A binding site made largely of loops and strands, where glycines and a leucine lie among histidines and charged groups, poses a chemical problem: a binder has to cover the nonpolar surface without leaving polar groups cut off from both water and partners. The target here, a surface-anchored protein or possibly one domain of it, presented such a site to a helical minibinder of 72 residues.

Target sequence: MTVSRRSLTVVGGLAAALSCASLATASAAAPTVLSTGHVDVVGVELTDGAFQIHVHDETSGVEYDPAEVVLAALPGSAYTVPGGGCHDFLGAPGDTVYRLPQTQNPELLWAGLSAHIDDGVLAGDAFTLSLESVTGPGDVSVYQDGLCAADARFFDSGDGIDGADVTELDAHSHVHANWAFTEPGSYTVSFTVSGTLADGSAVPAVTEDFTFSVAE

Starting binder: MFKEYKEFMKQYADDEEAQNHGAQFMEEFRKFLYDNGFKNFKNLTEEEEKEIEKIFEKKFEEFKEELLKKKQ

Backbone model:
């Protein structure tokens, strides 16, 4: 039995030891936690024929890669599910869920959706936003109040993620909505942006993960 | 009435303060209806829809006046 392959391992071991030491000193920066202020969670732009997705903090003017931030629904986001039949997708009337409100509350994150894409670039001056997945202890709903919130849902993971979790947004838009989470804890929410250029060609779809910390 | 609200609010699409006031109006309107006996919004009768429309017309005119005044 020869150990000639072990001789290569010894040479690789020395280089690996130096490489491991270098890798061991490299670490990712801690994410920025956003817990108040106006934040476009999914901020959509189109540059050089490609979608760009950022978390846009309107208060500071800073754009983040989604992986750089955690979006916090602080404990003060606790919300009692209303009666009347129009919020039953959240739970039973009287249940507690956690809601980032459509209306501004200075103690909470004011979470929105935005897009800044010039007229005439996208077919119909619109694009598609899809809820791709939710990983976490509960469900996520994005909706507006009106007479009946159940009829104004953009996304609702509680009945399964399907074709109803697809919405069309104007290429130049700011949308305010409620973001509700049924359980406290950490969530990863994935969205896909897709669309068609004015000439009929498809823009490559882009999917991003967004981290929420709910009542933690 | 929700279509009428959305159409009026288009002129304020980029005005965060106006959009916030609109969202507050709609939430308060729904709460008002619930507190005044409309306990099932999924199955409104024709009579209930007519009543709600009358209440909306009055409250929405008041809201529009207040918003336009703030924007002078």
């Amino acid at each position: 039995m020869t150990v000639s392959r072990r001789s290569l391992t010894v040479v690789g071991g020395l280089a690996a030891a130096l490489s491991c030491a270098s890798l061991a000193t490299a670490s990712a920066a801690a994410p920025t936690v956003l817990s108040t202020g106006h934040v476009d969670v999914v901020g959509v732009e189109l540059t050089d024929g490609a979608f760009q997705i950022h978390v846009h903090d309107e208060t500071s003017g800073v754009e983040y890669d989604p992986a750089e931030v955690v979006l916090a629904a602080l404990p003060g986001s606790a919300y009692t599910v209303p009666g009347g039949g129009c919020h039953d997708f959240l739970g039973a009337p009287g249940d507690t869920v956690y809601r980032l409100p459509q209306t501004q509350n200075p103690e909470l994150l004011w979470a929105g959706l935005s897009a800044h894409i010039d007229d005439g670039v996208l077919a119909g001056d619109a694009f598609t936003l899809s809820l791709e997945s939710v990983t976490g202890p509960g469900d996520v709903s994005v909706y507006q109040d009106g007479l009946c919130a159940a009829d104004a849902r953009f996304f609702d993971s509680g009945d399964g993620i399907d074709g109803a979790d697809v919405t069309e947004l104007d290429a130049h838009s700011h949308v305010h909505a409620n973001w509700a989470f049924t359980e406290p804890g950490s969530y990863t929410v994935s969205f896909t942006v897709s669309g068609t250029l004015a000439d009929g060609s498809a823009v490559p779809a882009v999917t991003e993960d967004f981290t929420f910390s709910v009542a933690e | 009435m929700f279509k009428e609200y959305k159409e009026f609010m288009k002129q304020y699409a980029d005005d965060e303060e106006a959009q916030n006031h609109g969202a507050q109006f709609m939430e308060e309107f729904r709460k008002f209806l619930y507190d005044n006996g409309f306990k099932n919004f999924k199955n409104l009768t024709e009579e209930e829809e007519k009543e709600i429309e009358k209440i909306f017309e009055k409250k929405f005119e008041e809201f529009k006046e207040e918003l336009l005044k703030k924007k002078q």

All structures and changes in binding described here were computed, and none was measured. Each candidate was made from the best design so far, called the reference, and compared with it.

With lysine in place of Asp14 and glycine in place of Asn40, predicted binding came out far weaker than for the starting design. Both binder residues lay in loops, Asp14 grazing the target's His172 and Asn40 its Gly84. The candidate could not be placed reliably on the target, and such light contacts neither explained the loss nor singled out either mutation.

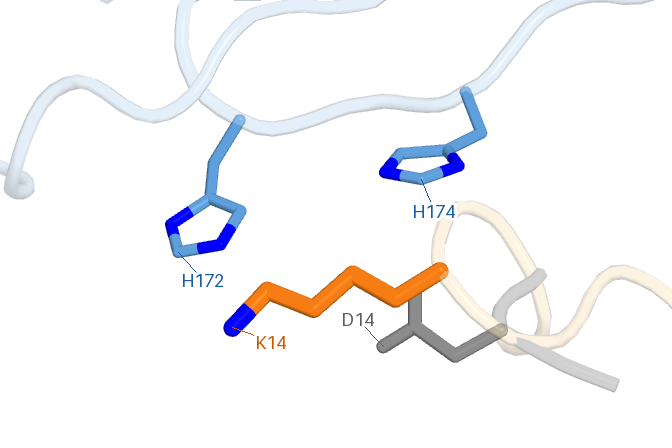
Lysine (orange) in place of the binder's Asp14 (gray), with the target's His172 and His174 in blue. These views use one predicted model apiece and draw its polar contacts as dashes; a bond that most other predictions lack is treated as absent in the text.

Methionine in place of Glu27 seemed to hurt predicted binding. From the binder's second helix, the glutamate had formed a salt bridge with the target's Arg99, despite the like charge of its Asp145 nearby. Methionine rested against the target's Thr103 and Asp145, while binder Arg30 gained a salt bridge to that aspartate. Apparently neither made up for losing the original charge pair.

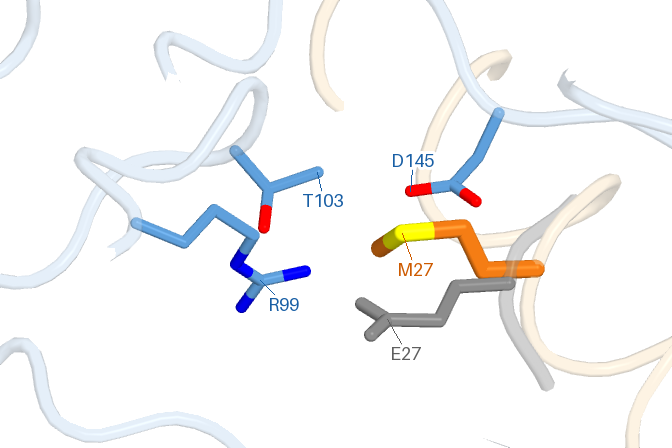
Methionine in place of Glu27, with the target's Arg99, Thr103 and Asp145.

Relative to the reference, methionine in place of Ala23 greatly weakened the modelled association. This second-helix alanine had sat against the target's Gln102, and the candidate had no dependable binding mode. The space probably suited a methyl group and could not hold a long side chain.

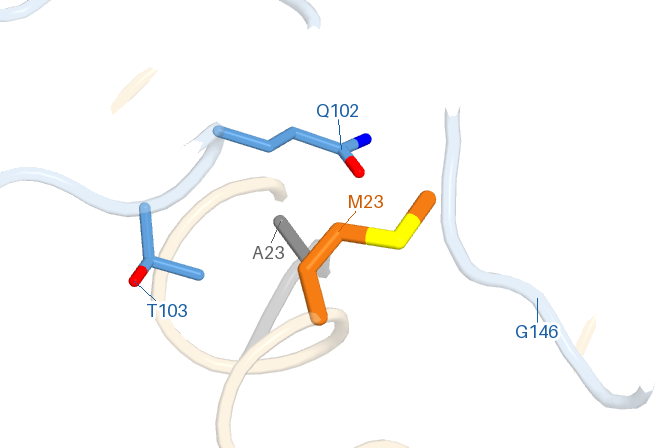
Methionine in place of Ala23, with the target's Gln102, Thr103 and Gly146.

Per the model, isoleucine in place of Arg30 with glutamine in place of Tyr34 probably impaired recognition severely. Isoleucine exchanged the arginine's contacts with the target's Pro82 and His87 for its Gly146 and Leu147. One helical turn along, glutamine lost the tyrosine's hold on the target's Gly83 and Gly84, and binder Phe41 also lost packing. Either mutation could have been responsible.

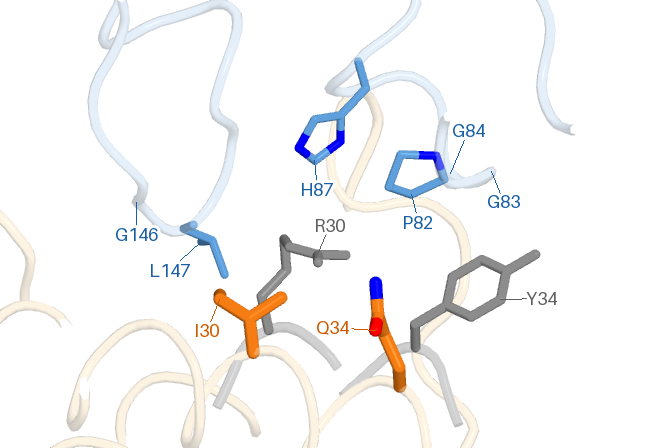
Isoleucine and glutamine in place of Arg30 and Tyr34, with the target's Pro82, Gly83, Gly84, His87, Gly146 and Leu147.

With leucine in place of Ala13 and phenylalanine in place of Leu33, the binder was predicted to bind much less tightly. Ala13, in a loop, had only brushed the target's His174, as had the helical Leu33 its Leu147. No convincing complex emerged, so the effects of these enlargements could not be separated.

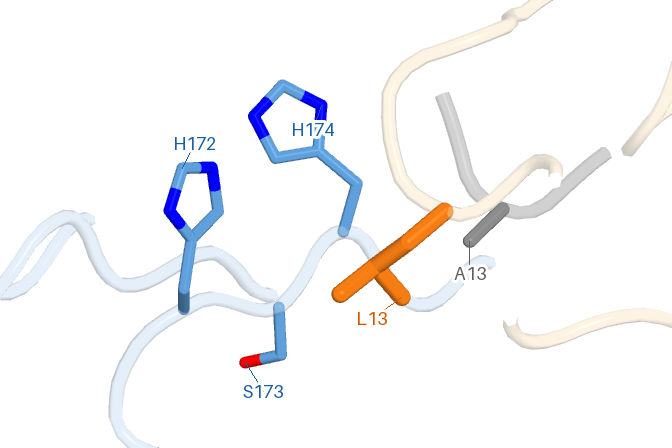
Leucine in place of Ala13, with the target's His172, Ser173 and His174.

With lysine in place of Ala13, computed binding came out stronger, and this candidate became the reference. Lysine just reached the target's Asp170 and His172, while binder Glu16 no longer lay against the target's His38 or near its negatively charged Glu58. A better balance of charges was plausible, although the lysine's faint contacts offered little explanation.

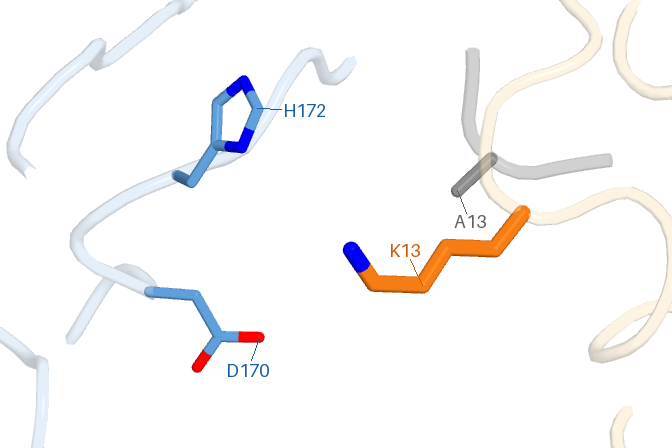
Lysine in place of Ala13, with the target's Asp170 and His172.

Leucine in place of Arg30, together with glutamate in place of Asp35, seemed to help predicted binding, and both were carried forward. Where arginine had leaned on the target's His87, leucine met its Cys86 and Leu147, nonpolar partners suited to a hydrocarbon side chain. Binder Phe2 also gained packing against the target's Ala149, Asp151 and Ala152. Position 35, on the same helix as the leucine, made no lasting contact in either form, but this candidate alone could not assign the credit.

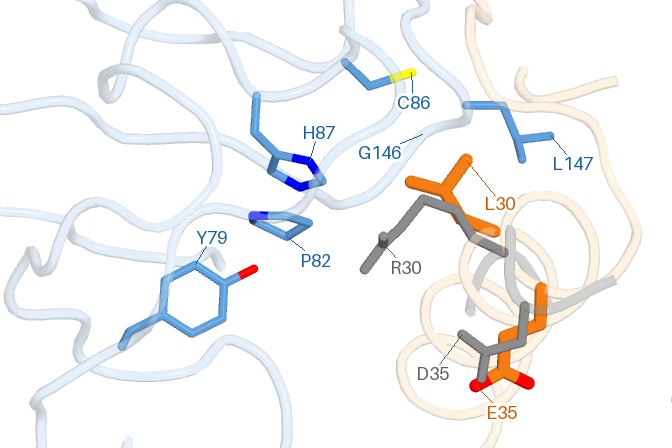
Leucine and glutamate in place of Arg30 and Asp35, with the target's Tyr79, Pro82, Cys86, His87, Gly146 and Leu147.

Relative to this new reference, histidine in place of Asn20 sharply weakened the predicted association. The asparagine, on the second helix, had hydrogen-bonded to the backbone of the target's Gln104 and lain against its Trp110. With histidine, the binder's placement became uncertain. A backbone partner demands precise geometry, which a ring presumably could not supply as the small amide had.

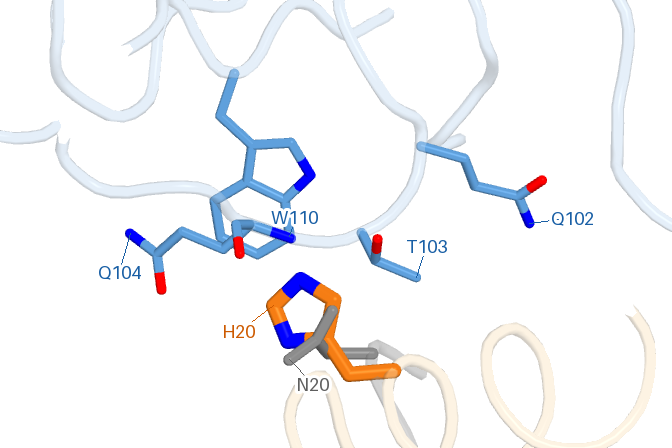
Histidine in place of Asn20, with the target's Gln102, Thr103, Gln104 and Trp110.

Per the model, alanine in place of Phe41 probably did great damage to recognition. This binder loop residue had covered the target's Gly84 and Cys86 and shared a backbone hydrogen bond with the glycine. Alanine has the same backbone groups, yet no reliable complex formed, suggesting that the ring helped seat the loop.

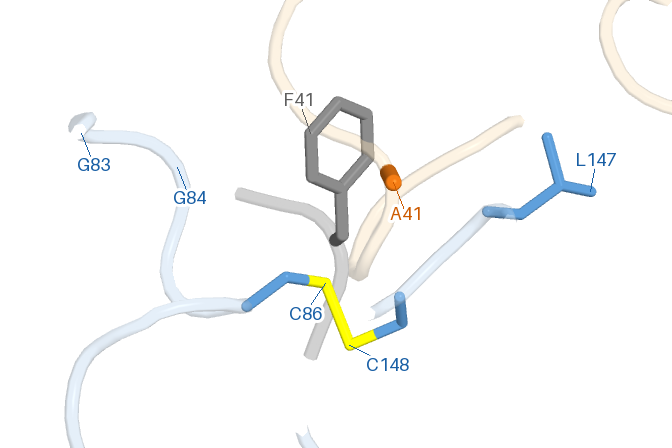
Alanine in place of Phe41, with the target's Gly83, Gly84, Cys86, Leu147 and Cys148.

With aspartate in place of Glu16 and leucine in place of Ile55, the binder appeared in the model to bind more tightly, and both mutations entered the reference. Early in the second helix, glutamate had touched the target's Trp110 and hydrogen-bonded to its His176. Aspartate kept these contacts and added a hydrogen bond to the target's His38, perhaps because a shorter side chain positioned the carboxylate better. Position 55, on the third helix, stayed clear of the target, though an indirect contribution remained possible.

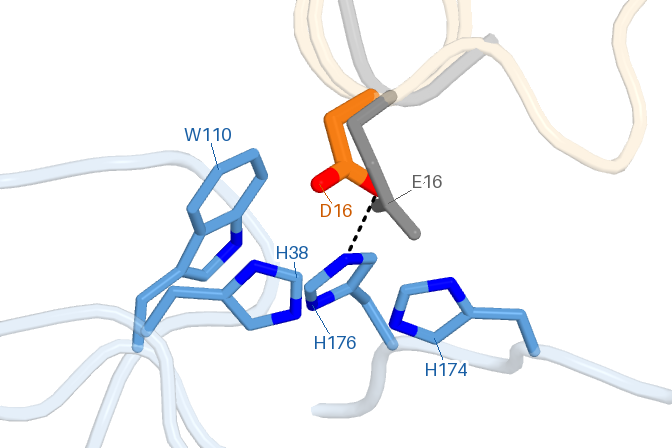
Aspartate in place of Glu16, with the target's His38, Trp110, His174 and His176.

With tyrosine in place of Asn20, predicted binding came out far weaker than for the reference. No trustworthy arrangement replaced the asparagine's fit against the target's Gln104 and Trp110. As with histidine, a ring probably took too much room and sacrificed the hydrogen bond to the backbone.

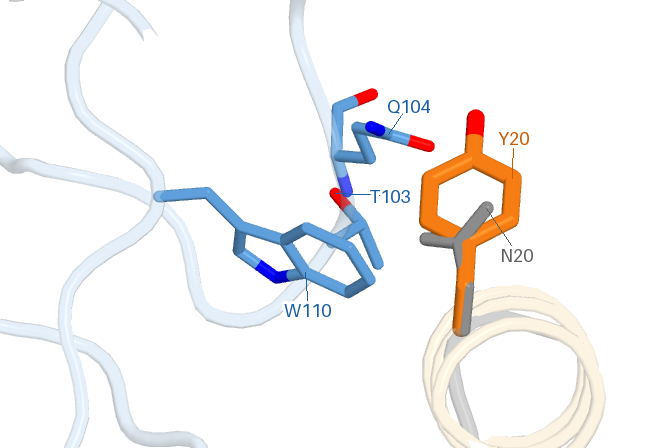
Tyrosine in place of Asn20, overlaid on the earlier design's pose, with the target's Thr103, Gln104 and Trp110.

Leucine in place of Gln24 seemed not to matter for predicted binding, and the reference was retained. Either side chain reached from the second helix to the target's Thr103, suggesting that this contact did not depend on the amide.

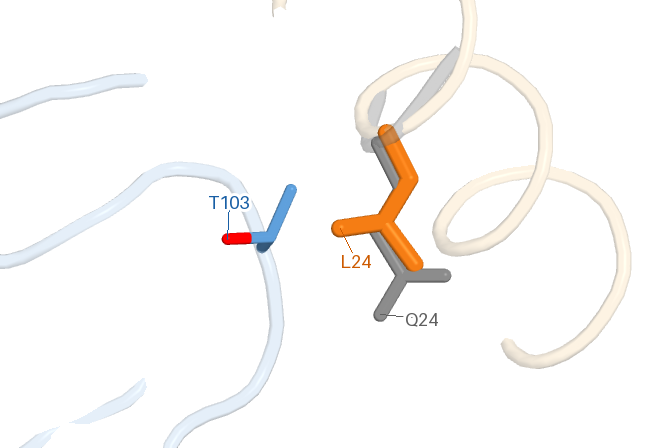
Leucine in place of Gln24, with the target's Thr103.

Relative to the reference, glutamine in place of Asp14 weakened the computed association. The loop aspartate had skimmed the target's His174, and glutamine also skimmed its His172 and Ser173. Binder Lys13 gained a salt bridge to target Asp170, and binder Gln19 a hydrogen bond to the backbone of target His174, while binder Glu27 lost packing against target Asp145. The contacts, mostly gains, did not explain the decline.

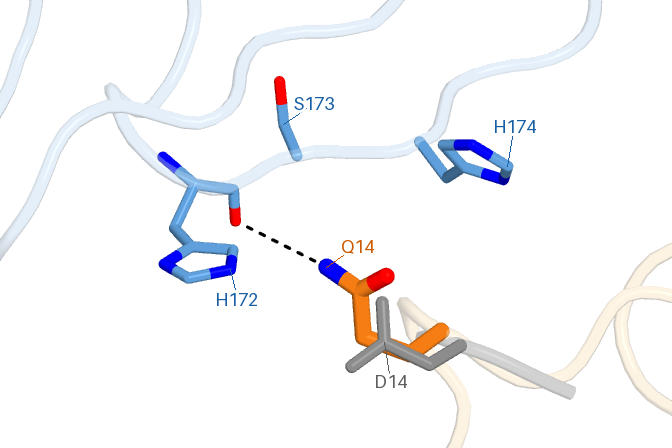
Glutamine in place of Asp14, with the target's His172, Ser173 and His174.

Per the model, arginine in place of Leu30 with phenylalanine in place of Leu68 probably impaired recognition greatly. Arginine left the leucine's target partners, Cys86 and Leu147, for Pro82 and His87, and binder Phe2 lost the target's Ala149, Asp151 and Ala152. Position 68, on the third helix, had no stable target contact before or after. The contacts pointed toward the arginine without isolating it.

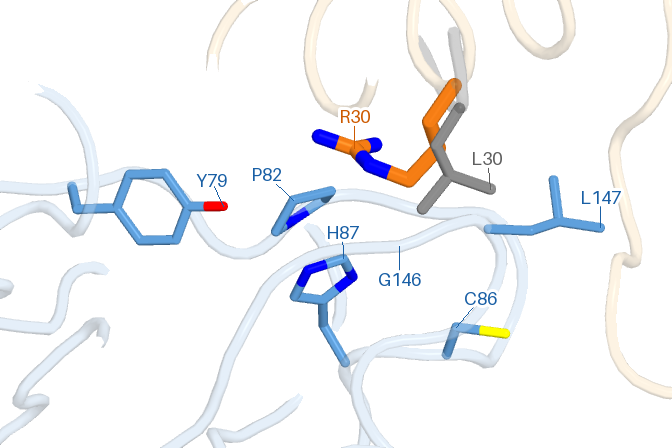
Arginine in place of Leu30, with the target's Tyr79, Pro82, Cys86, His87, Gly146 and Leu147.

With asparagine in place of Tyr34, the binder was expected to bind far less tightly. The tyrosine had lain across the target's Gly83 and Gly84, whereas asparagine, like glutamine earlier, found no lasting partner. Glycines leave the backbone exposed, and a broad ring probably covered it in a way that neither amide could.

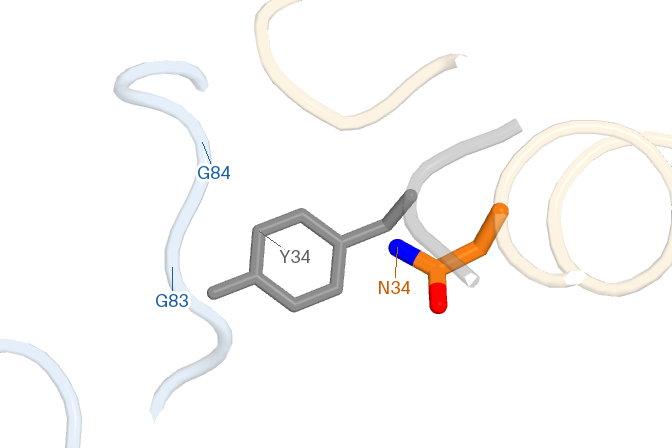
Asparagine in place of Tyr34, with the target's Gly83 and Gly84.

With histidine in place of Phe56, modelled binding came out much weaker than for the reference. Phenylalanine had reached from the third helix to the target's Leu147. Histidine lost that contact, and the binder's Phe2 and Phe41 moved onto the leucine. The smaller, more polar ring was presumably a poor fit for this hydrophobic cluster.

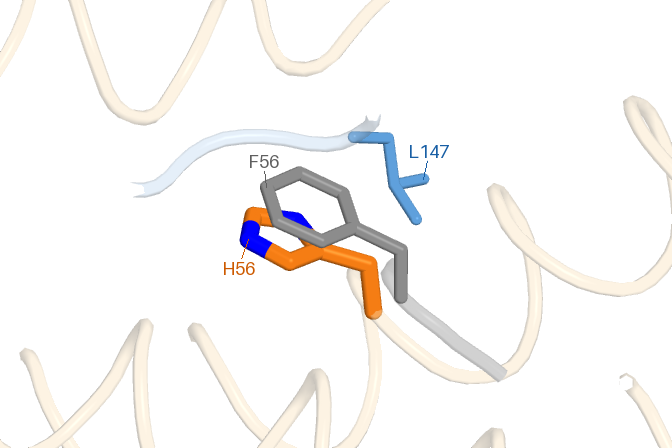
Histidine in place of Phe56, with the target's Leu147.

Arginine in place of Leu30, on its own, seemed to hurt predicted binding badly. Arginine again turned to the target's Pro82 and His87, while binder Met1 lost the target's Leu147 and binder Phe2 its Ala149 and Asp151. Because the binder's Glu35 stayed, this candidate isolated the value of leucine over arginine, probably a matter of better nonpolar packing.

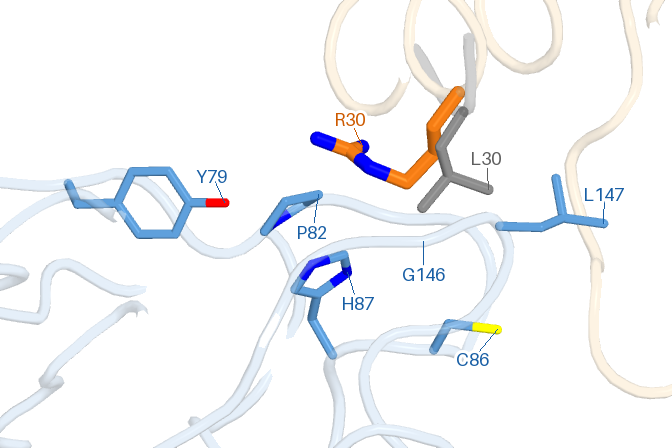
Arginine in place of Leu30, shown beside the target's Tyr79, Pro82, Cys86, His87, Gly146 and Leu147.

Relative to the reference, glutamate in place of Asp16 with phenylalanine in place of Leu67 greatly weakened the predicted association. Glutamate hydrogen-bonded to the target's His38, His174 and His176, but left its Trp110 and approached its acidic Asp40 and Glu58. Repulsion may have outweighed the added bonding. Position 67, on the third helix, stayed off the interface, but its share in the loss was unknown.

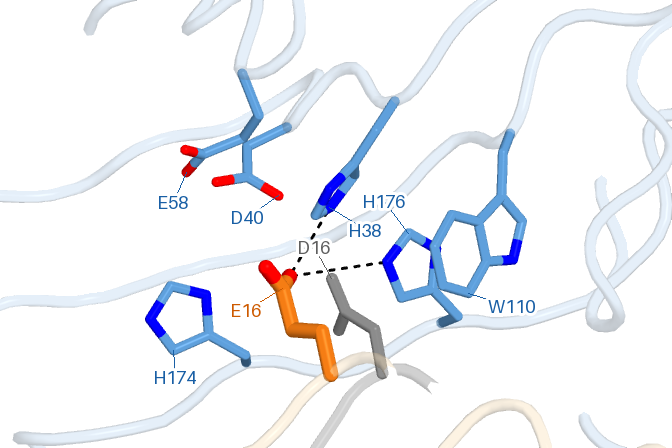
Glutamate in place of Asp16, with the target's His38, Asp40, Glu58, Trp110, His174 and His176.

The best design overall carried lysine in place of Ala13, aspartate in place of Glu16, leucine in place of Arg30, glutamate in place of Asp35 and leucine in place of Ile55. It was predicted to bind far better than the starting design, with a confidently modelled interface.

Final binder: MFKEYKEFMKQYKDDDEAQNHGAQFMEEFLKFLYENGFKNFKNLTEEEEKEIEKLFEKKFEEFKEELLKKKQ

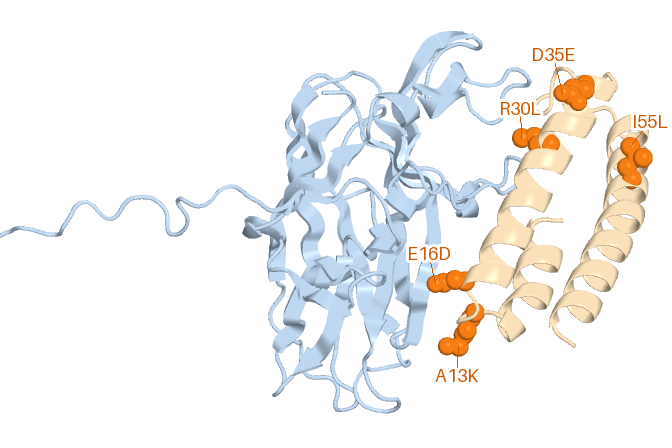
The final complex, with the target in pale blue, the binder in pale orange and side chains that differ from the start as orange spheres.

The predictions favored a nonpolar enclosure for the target's Leu147, built from the binder's Met1, Met26, Phe29, Leu30 and Phe56, with its Phe2 on the neighboring surface. They also favored aromatic rings at binder positions 34 and 41, over the target's glycine-rich loop. Along the second helix, they preferred a compact asparagine at 20, a small alanine at 23 and a glutamate at 27 to meet the target's Arg99, while 24 accepted glutamine or leucine. Lysine at 13 and aspartate at 14 were preferred in the binder's loop for less evident reasons, and aspartate at 16, facing the target's histidines, was supported only by paired mutations.

The predictions argued against arginine at binder position 30, histidine at 56, amides at 34, alanine at 41 and added bulk at 20 or 23. More tentatively, they warned against lengthening the acid at 16 toward the target's own negative charges.